A phenylalanine on the N-terminal strand of the Halolamina pyrimidine (deoxy)nucleoside triphosphate pyrophosphohydrolase offers a partner both an aromatic ring to cover and a backbone to pair with. This enzyme is the target of a 65-residue minibinder. All structures and binding effects described here are computed, not measured.

Target sequence: MSRQFAVTQKAVLFGPERRLLLLENEAGVWELPGGQLHTGEQPVPGLQRAIRETTGLDASVDGPILNSAWEIDEGGAFAAVYRARSPTEQATLAGDHVRAVWLAPDEALERDLNSTQKRAIELAGDS

Starting binder: MSEEERESREFMERVNALAEAYPIDHDFLLSLGTNSTMELEVDGHRFVLAYDFENQMLDIEEVEQ

The phenylalanine is target F5. The binder's third strand pairs with the target strand from M1 to V7, its first helix lies across target F5 and N67 to E71, and its second helix reaches target P43 and F78. Each variant is made from the working design, the best so far, which is initially the starting binder.

Carrying M12D, D59Y and E61T, the modelled complex appears far less stable. In the first helix, M12 lies against target R3, F5, A69, W70 and E71, whereas aspartate reaches only target I72. The mutated strand positions keep their partners, target Q4 and S2, so a short, charged residue at 12 is the likeliest cause.

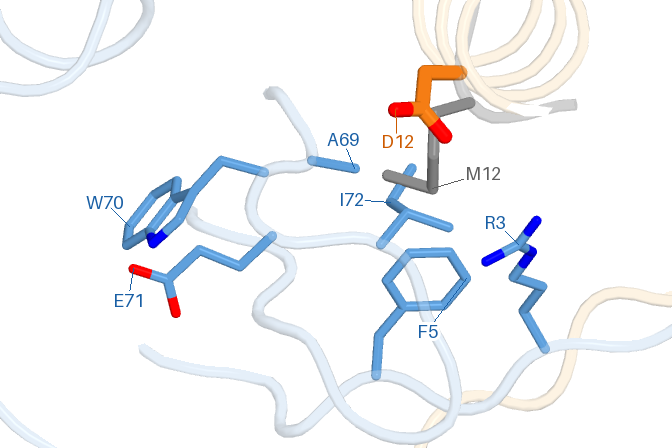
Binder M12D near target R3, F5 and A69 to I72, with the old side chain gray, the new one orange and target residues blue. Dashes in these pictures mark polar contacts in a single prediction; a bond that most other predictions lack is treated as absent in the text.

The predicted effect of P23N with I24T is about neutral. In the second helix, N23 gains contact with target L66 and a hydrogen bond to the target N67 backbone, while position 24 gives up target N67 and F78. Gains and losses may cancel, and the working design stands.

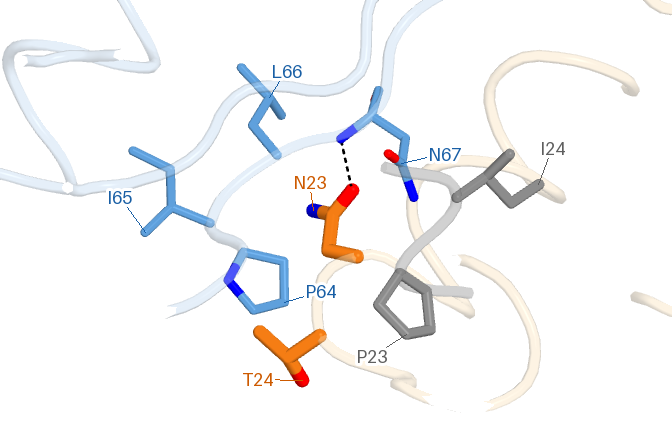
Binder P23N and I24T beside target P64 to N67, with the old binder laid onto the new pose.

The Y51M, Q56Y variant is predicted to be a worse binder. M51, on the second strand, still meets target V7. Y56, on the third, keeps the backbone bond to that valine and trades target Q36 for H38. These similar contacts leave the decline unexplained.

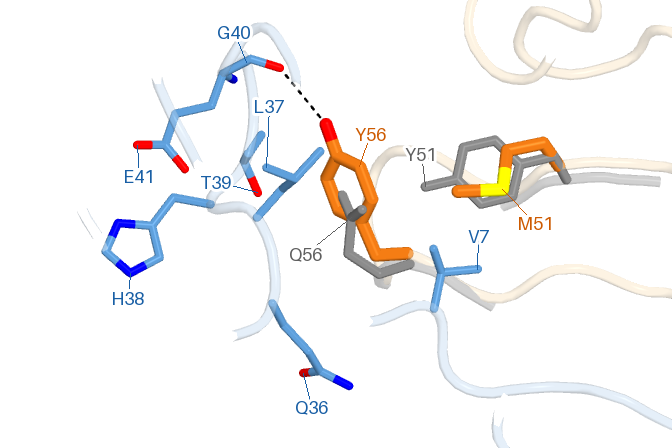
Binder Q56Y and Y51M with target V7 and Q36 to E41.

When P23V, H26F and Q56V are introduced, the computed complex is far tighter. Where proline only grazed target N67, V23 rests on target P64, I65 and L66. Position 26 moves from target P43 to F78, V56 retains target L37, and binder D27 gains a hydrogen bond to target Y82. Better nonpolar packing plausibly helps, though no single mutation can be credited. All three enter the working design.

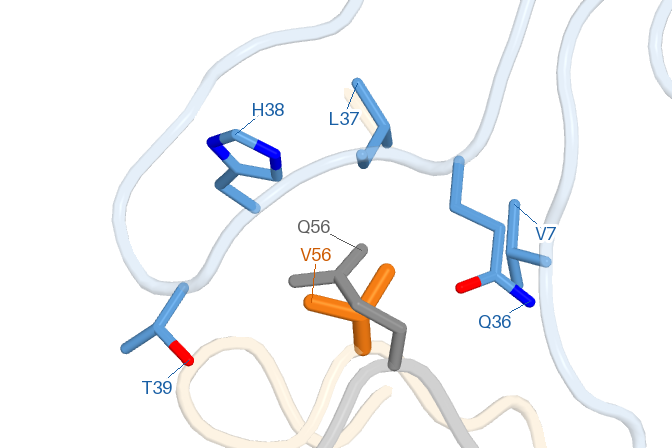
Binder Q56V with target V7 and Q36 to T39.

Calculations indicate that V23N with I60P strongly disfavors complex formation. No reliable pose emerges, so only the old contacts offer clues. I60 covers target F5 and forms a backbone hydrogen bond with target R3. Proline lacks an amide hydrogen and may break that pairing, while asparagine would put a polar group on valine's nonpolar patch.

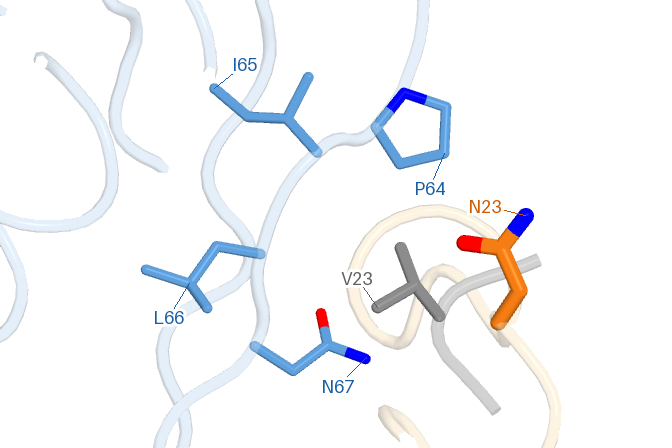
Binder V23N beside target P64 to N67, with the variant laid onto the earlier design's pose.

Here V23Y and F53N lower predicted binding. Tyrosine keeps valine's partners, but in the binder's loop, N53 only brushes target T39 and G40, where F53 lay against target G40 and E41. Losing the ring's broad surface may be the cost, although extra bulk at 23 could contribute.

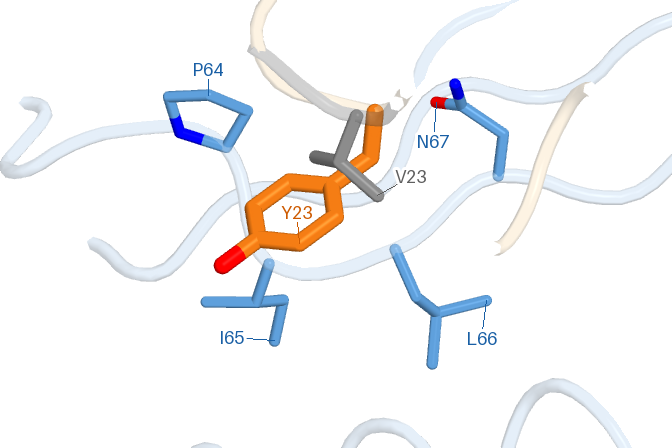
Binder V23Y beside target P64 to N67.

With E54S and E61L, the modelled complex appears about as stable as before. Loop position 54 bonds to target T39 through its backbone, which serine does too, and L61 touches target S2 as glutamate did. Neither mutation is kept.

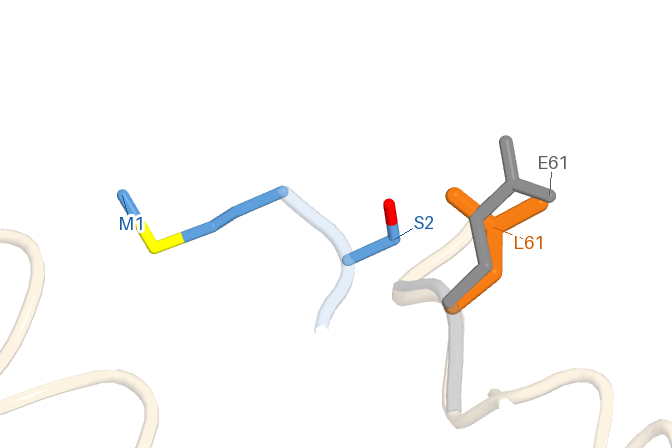
Binder E61L with target M1 and S2.

The computed effect of N16Q with D59T is favorable. In the first helix, Q16 preserves the hydrogen bond to the target A69 backbone and leans on target S68, perhaps helped by its extra methylene. T59, a residue well suited to strands, stays against target Q4, and binder V15 regains an earlier contact with target F5. Both mutations join the working design, their separate contributions unknown.

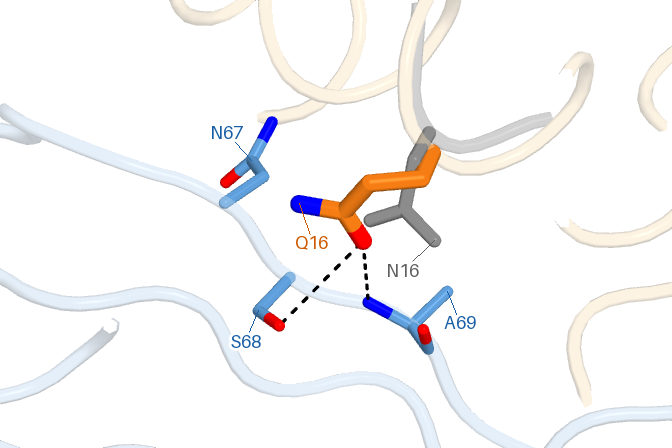
Binder N16Q with target N67, S68 and A69.

The F11W, M12Y, E62W variant is expected to be a far worse binder. In the first helix, W11 adds target F5, while Y12 loses target A69 and extends to G75 and G76. W62 keeps the backbone bond to target M1. The contacts do not readily explain so large a loss, though the bigger rings may crowd one another.

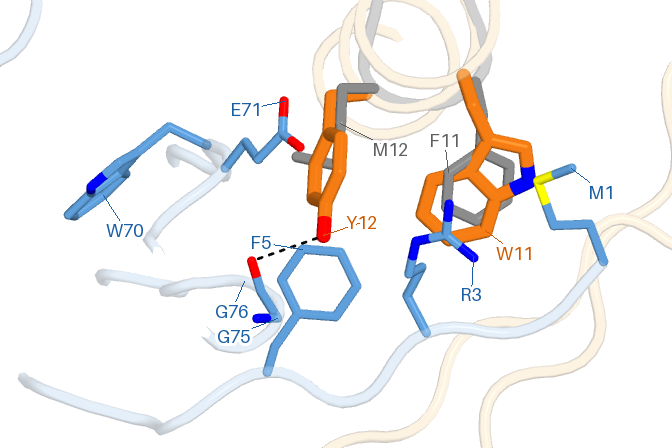
Binder M12Y and F11W with target M1, R3, F5, W70, E71, G75 and G76.

Once G33Q and L58P are introduced, the predicted complex is far weaker, and its geometry is uncertain. Loop residue G33 scarcely met target Q42, but L58 paired with the target F5 backbone and touched target F78. A proline in the middle of this strand probably disrupts the pairing.

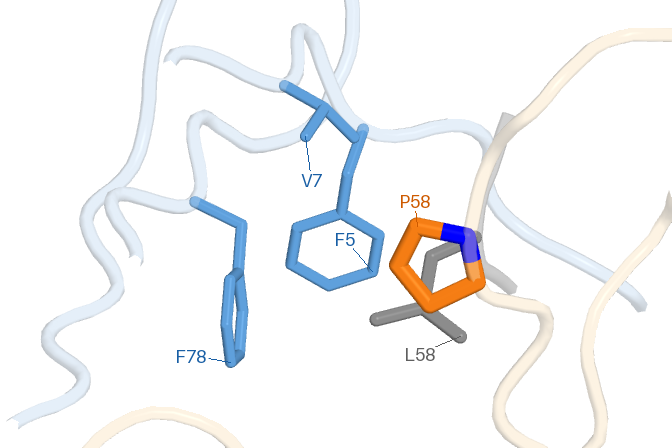
Binder L58P with target F5, V7 and F78.

By calculation, M12H, E20I and V23L strongly disfavor the complex. Of methionine's partners, H12 keeps only target E71, and of valine's, L23 keeps only target L66. Position 20 had little contact to lose. Both helices seem less well seated, and binder F26 also leaves target F78.

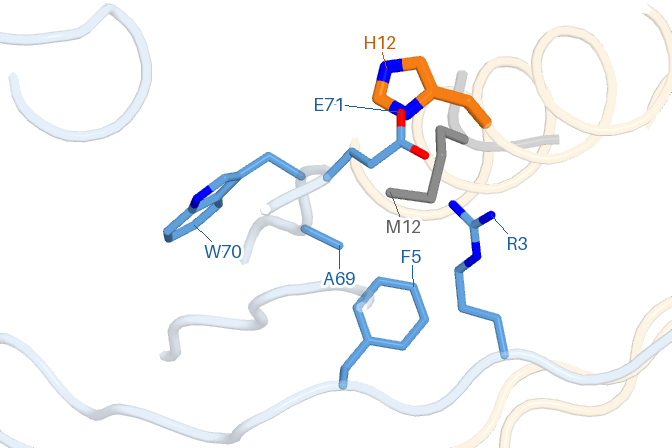
Binder M12H with target R3, F5 and A69 to E71.

Together, F11W, M12V and G33S sharply lower predicted binding. W11 exchanges target S2 for F5 and S33 gains a hydrogen bond to target Q42, but V12 touches only target E71. Valine is nonpolar yet probably too short to replace methionine, although W11 may share the blame.

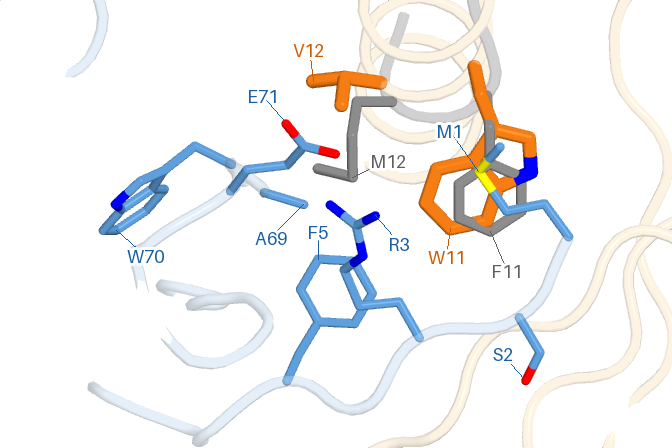
Binder M12V and F11W with target M1 to R3, F5 and A69 to E71.

Carrying S8T and V56W, the modelled complex appears less stable. In the first helix, S8 hydrogen-bonds to target R3 and E71, and threonine keeps only the arginine. W56 spreads beyond target L37 and H38 to Q36 and T39, and restores a backbone bond to target V7 that had lapsed in the working design. The broader contact either brings no benefit or is outweighed by the change at 8.

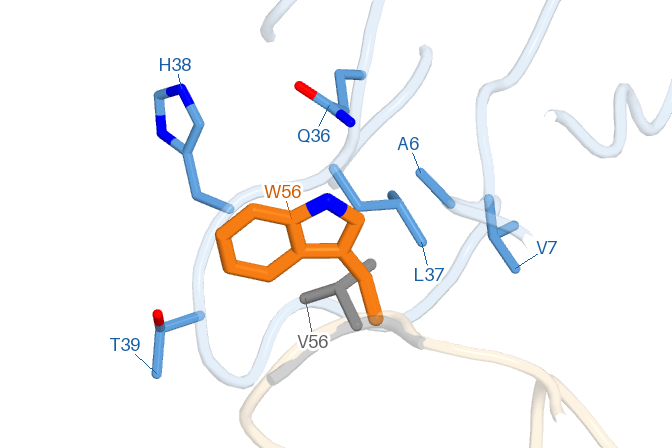
Binder V56W with target A6, V7 and Q36 to T39.

The predicted effect of S8D, V23R and L58V is strongly unfavorable. D8 forms a salt bridge with target R3 but loses target E71, which may repel it. R23 bonds to the target I65 backbone while leaving P64 and L66. V58 stays paired with target F5, but its shorter side chain meets target V7 instead of F78. The new polar bonds apparently cannot repay the lost packing.

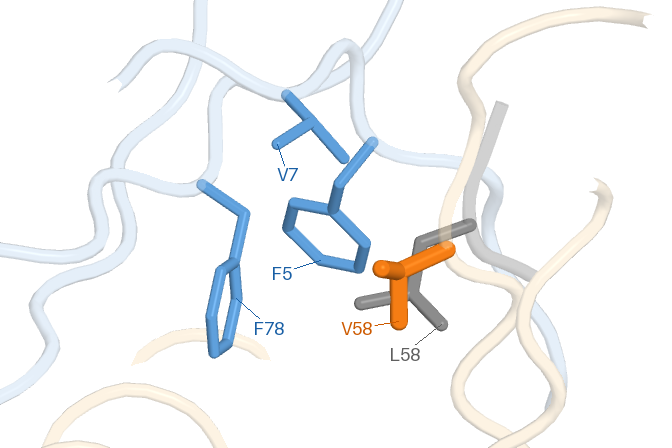
Binder L58V with target F5, V7 and F78.

The Y51M, T59D, I60D variant is computed to be a far worse binder, and it cannot be placed on the target with confidence. Y51 only skimmed target V7 and L37, and aspartate was tolerated at 59 in earlier working designs. Suspicion therefore falls on I60D, which would put a charge where isoleucine covers target F5.

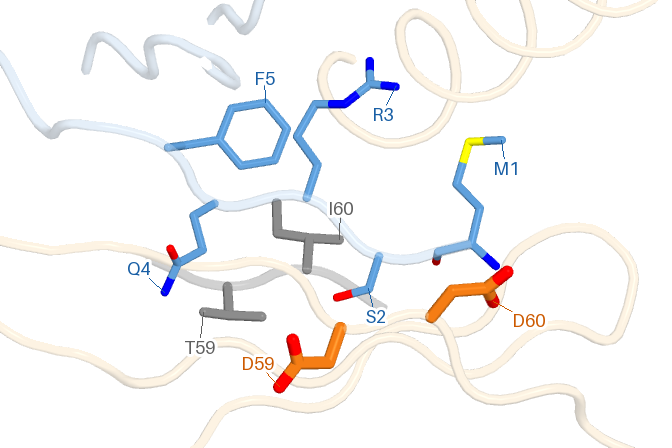
Binder I60D and T59D along target M1 to F5, with the variant laid onto the earlier design's pose.

When A19T and F26T are introduced, the modelled complex is far weaker. T19 touches target N67 and S68 but lacks alanine's backbone bond to that asparagine. T26 leaves target F78 and hydrogen-bonds to target Q9 and Y82, while binder V23 slips off target I65 and L66. The second helix seems to shift at the expense of its nonpolar seat.

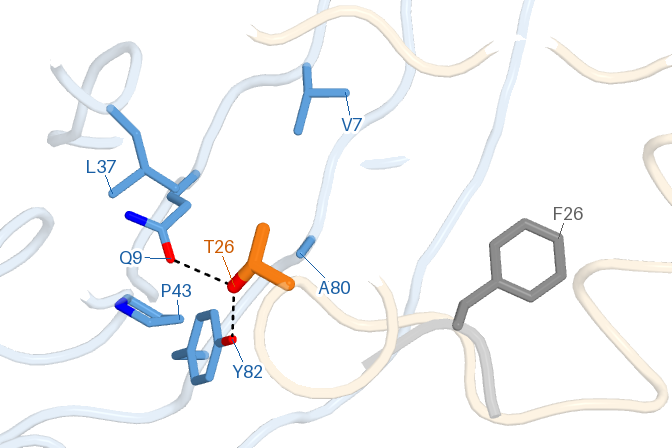
Binder F26T with target V7, Q9, L37, P43, A80 and Y82, with the old binder laid onto the new pose.

Here Y51F and E61Y greatly lower predicted binding. F51 settles against target V7 and Y61 remains on target S2, so the local contacts do not explain the drop. Farther away, binder S8, M12 and A19 lose interactions with target E71, A69 and the hydrogen bond to target N67, respectively, which suggests a repositioned first helix.

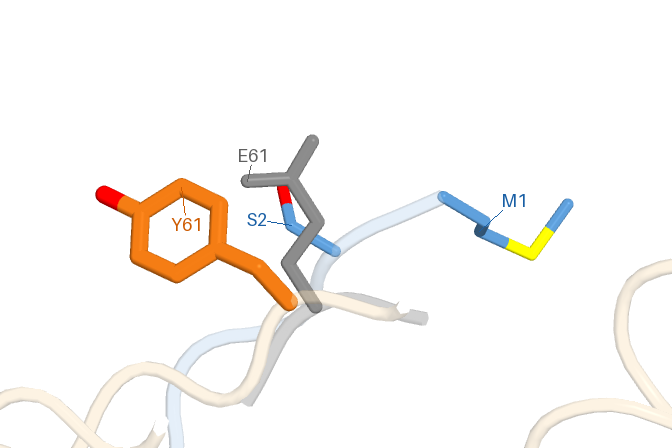
Binder E61Y with target M1 and S2.

The best design overall carries N16Q, P23V, H26F, Q56V and D59T. It is predicted to bind far better than the starting binder, and its interface is modelled with confidence.

Final binder: MSEEERESREFMERVQALAEAYVIDFDFLLSLGTNSTMELEVDGHRFVLAYDFENVMLTIEEVEQ

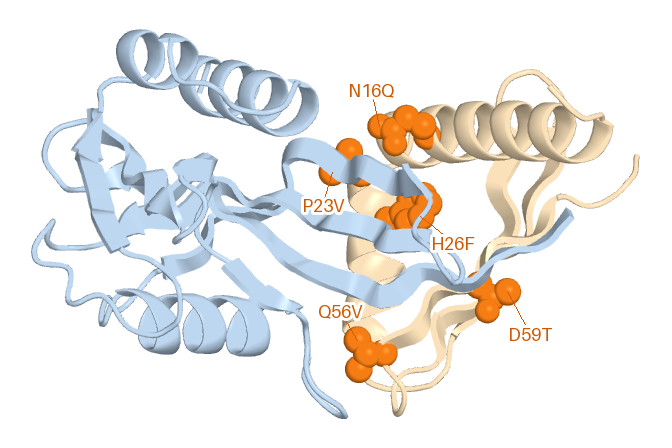
The whole final complex, with the target pale blue, the binder pale orange and side chains that differ from the start as orange spheres.

For this target, the predictions favor a binder strand whose backbone at 58, 60 and 62 pairs with target F5, R3 and M1, with nonpolar L58 and I60 covering target F78 and F5. On the first helix they favor a long, flexible methionine at 12, supported by F11 and V15, a small hydrogen-bonding serine at 8, and glutamine at 16, tested together with T59. On the second helix they favor a compact valine at 23 against target P64 to L66 and an aromatic ring at 26 against target F78, tested together with V56. Loop residue F53 extends the interface over target G40 and E41.

The predictions disfavor variants with proline in the paired strand, charge beside target F5, replacements for M12, or larger aromatics at 11 and 56. Because the mutations come in groups, each of these preferences is an inference. Across the variants, preserving backbone pairing and fitted nonpolar contacts appears to matter more for predicted binding than adding bulk or new polar bonds.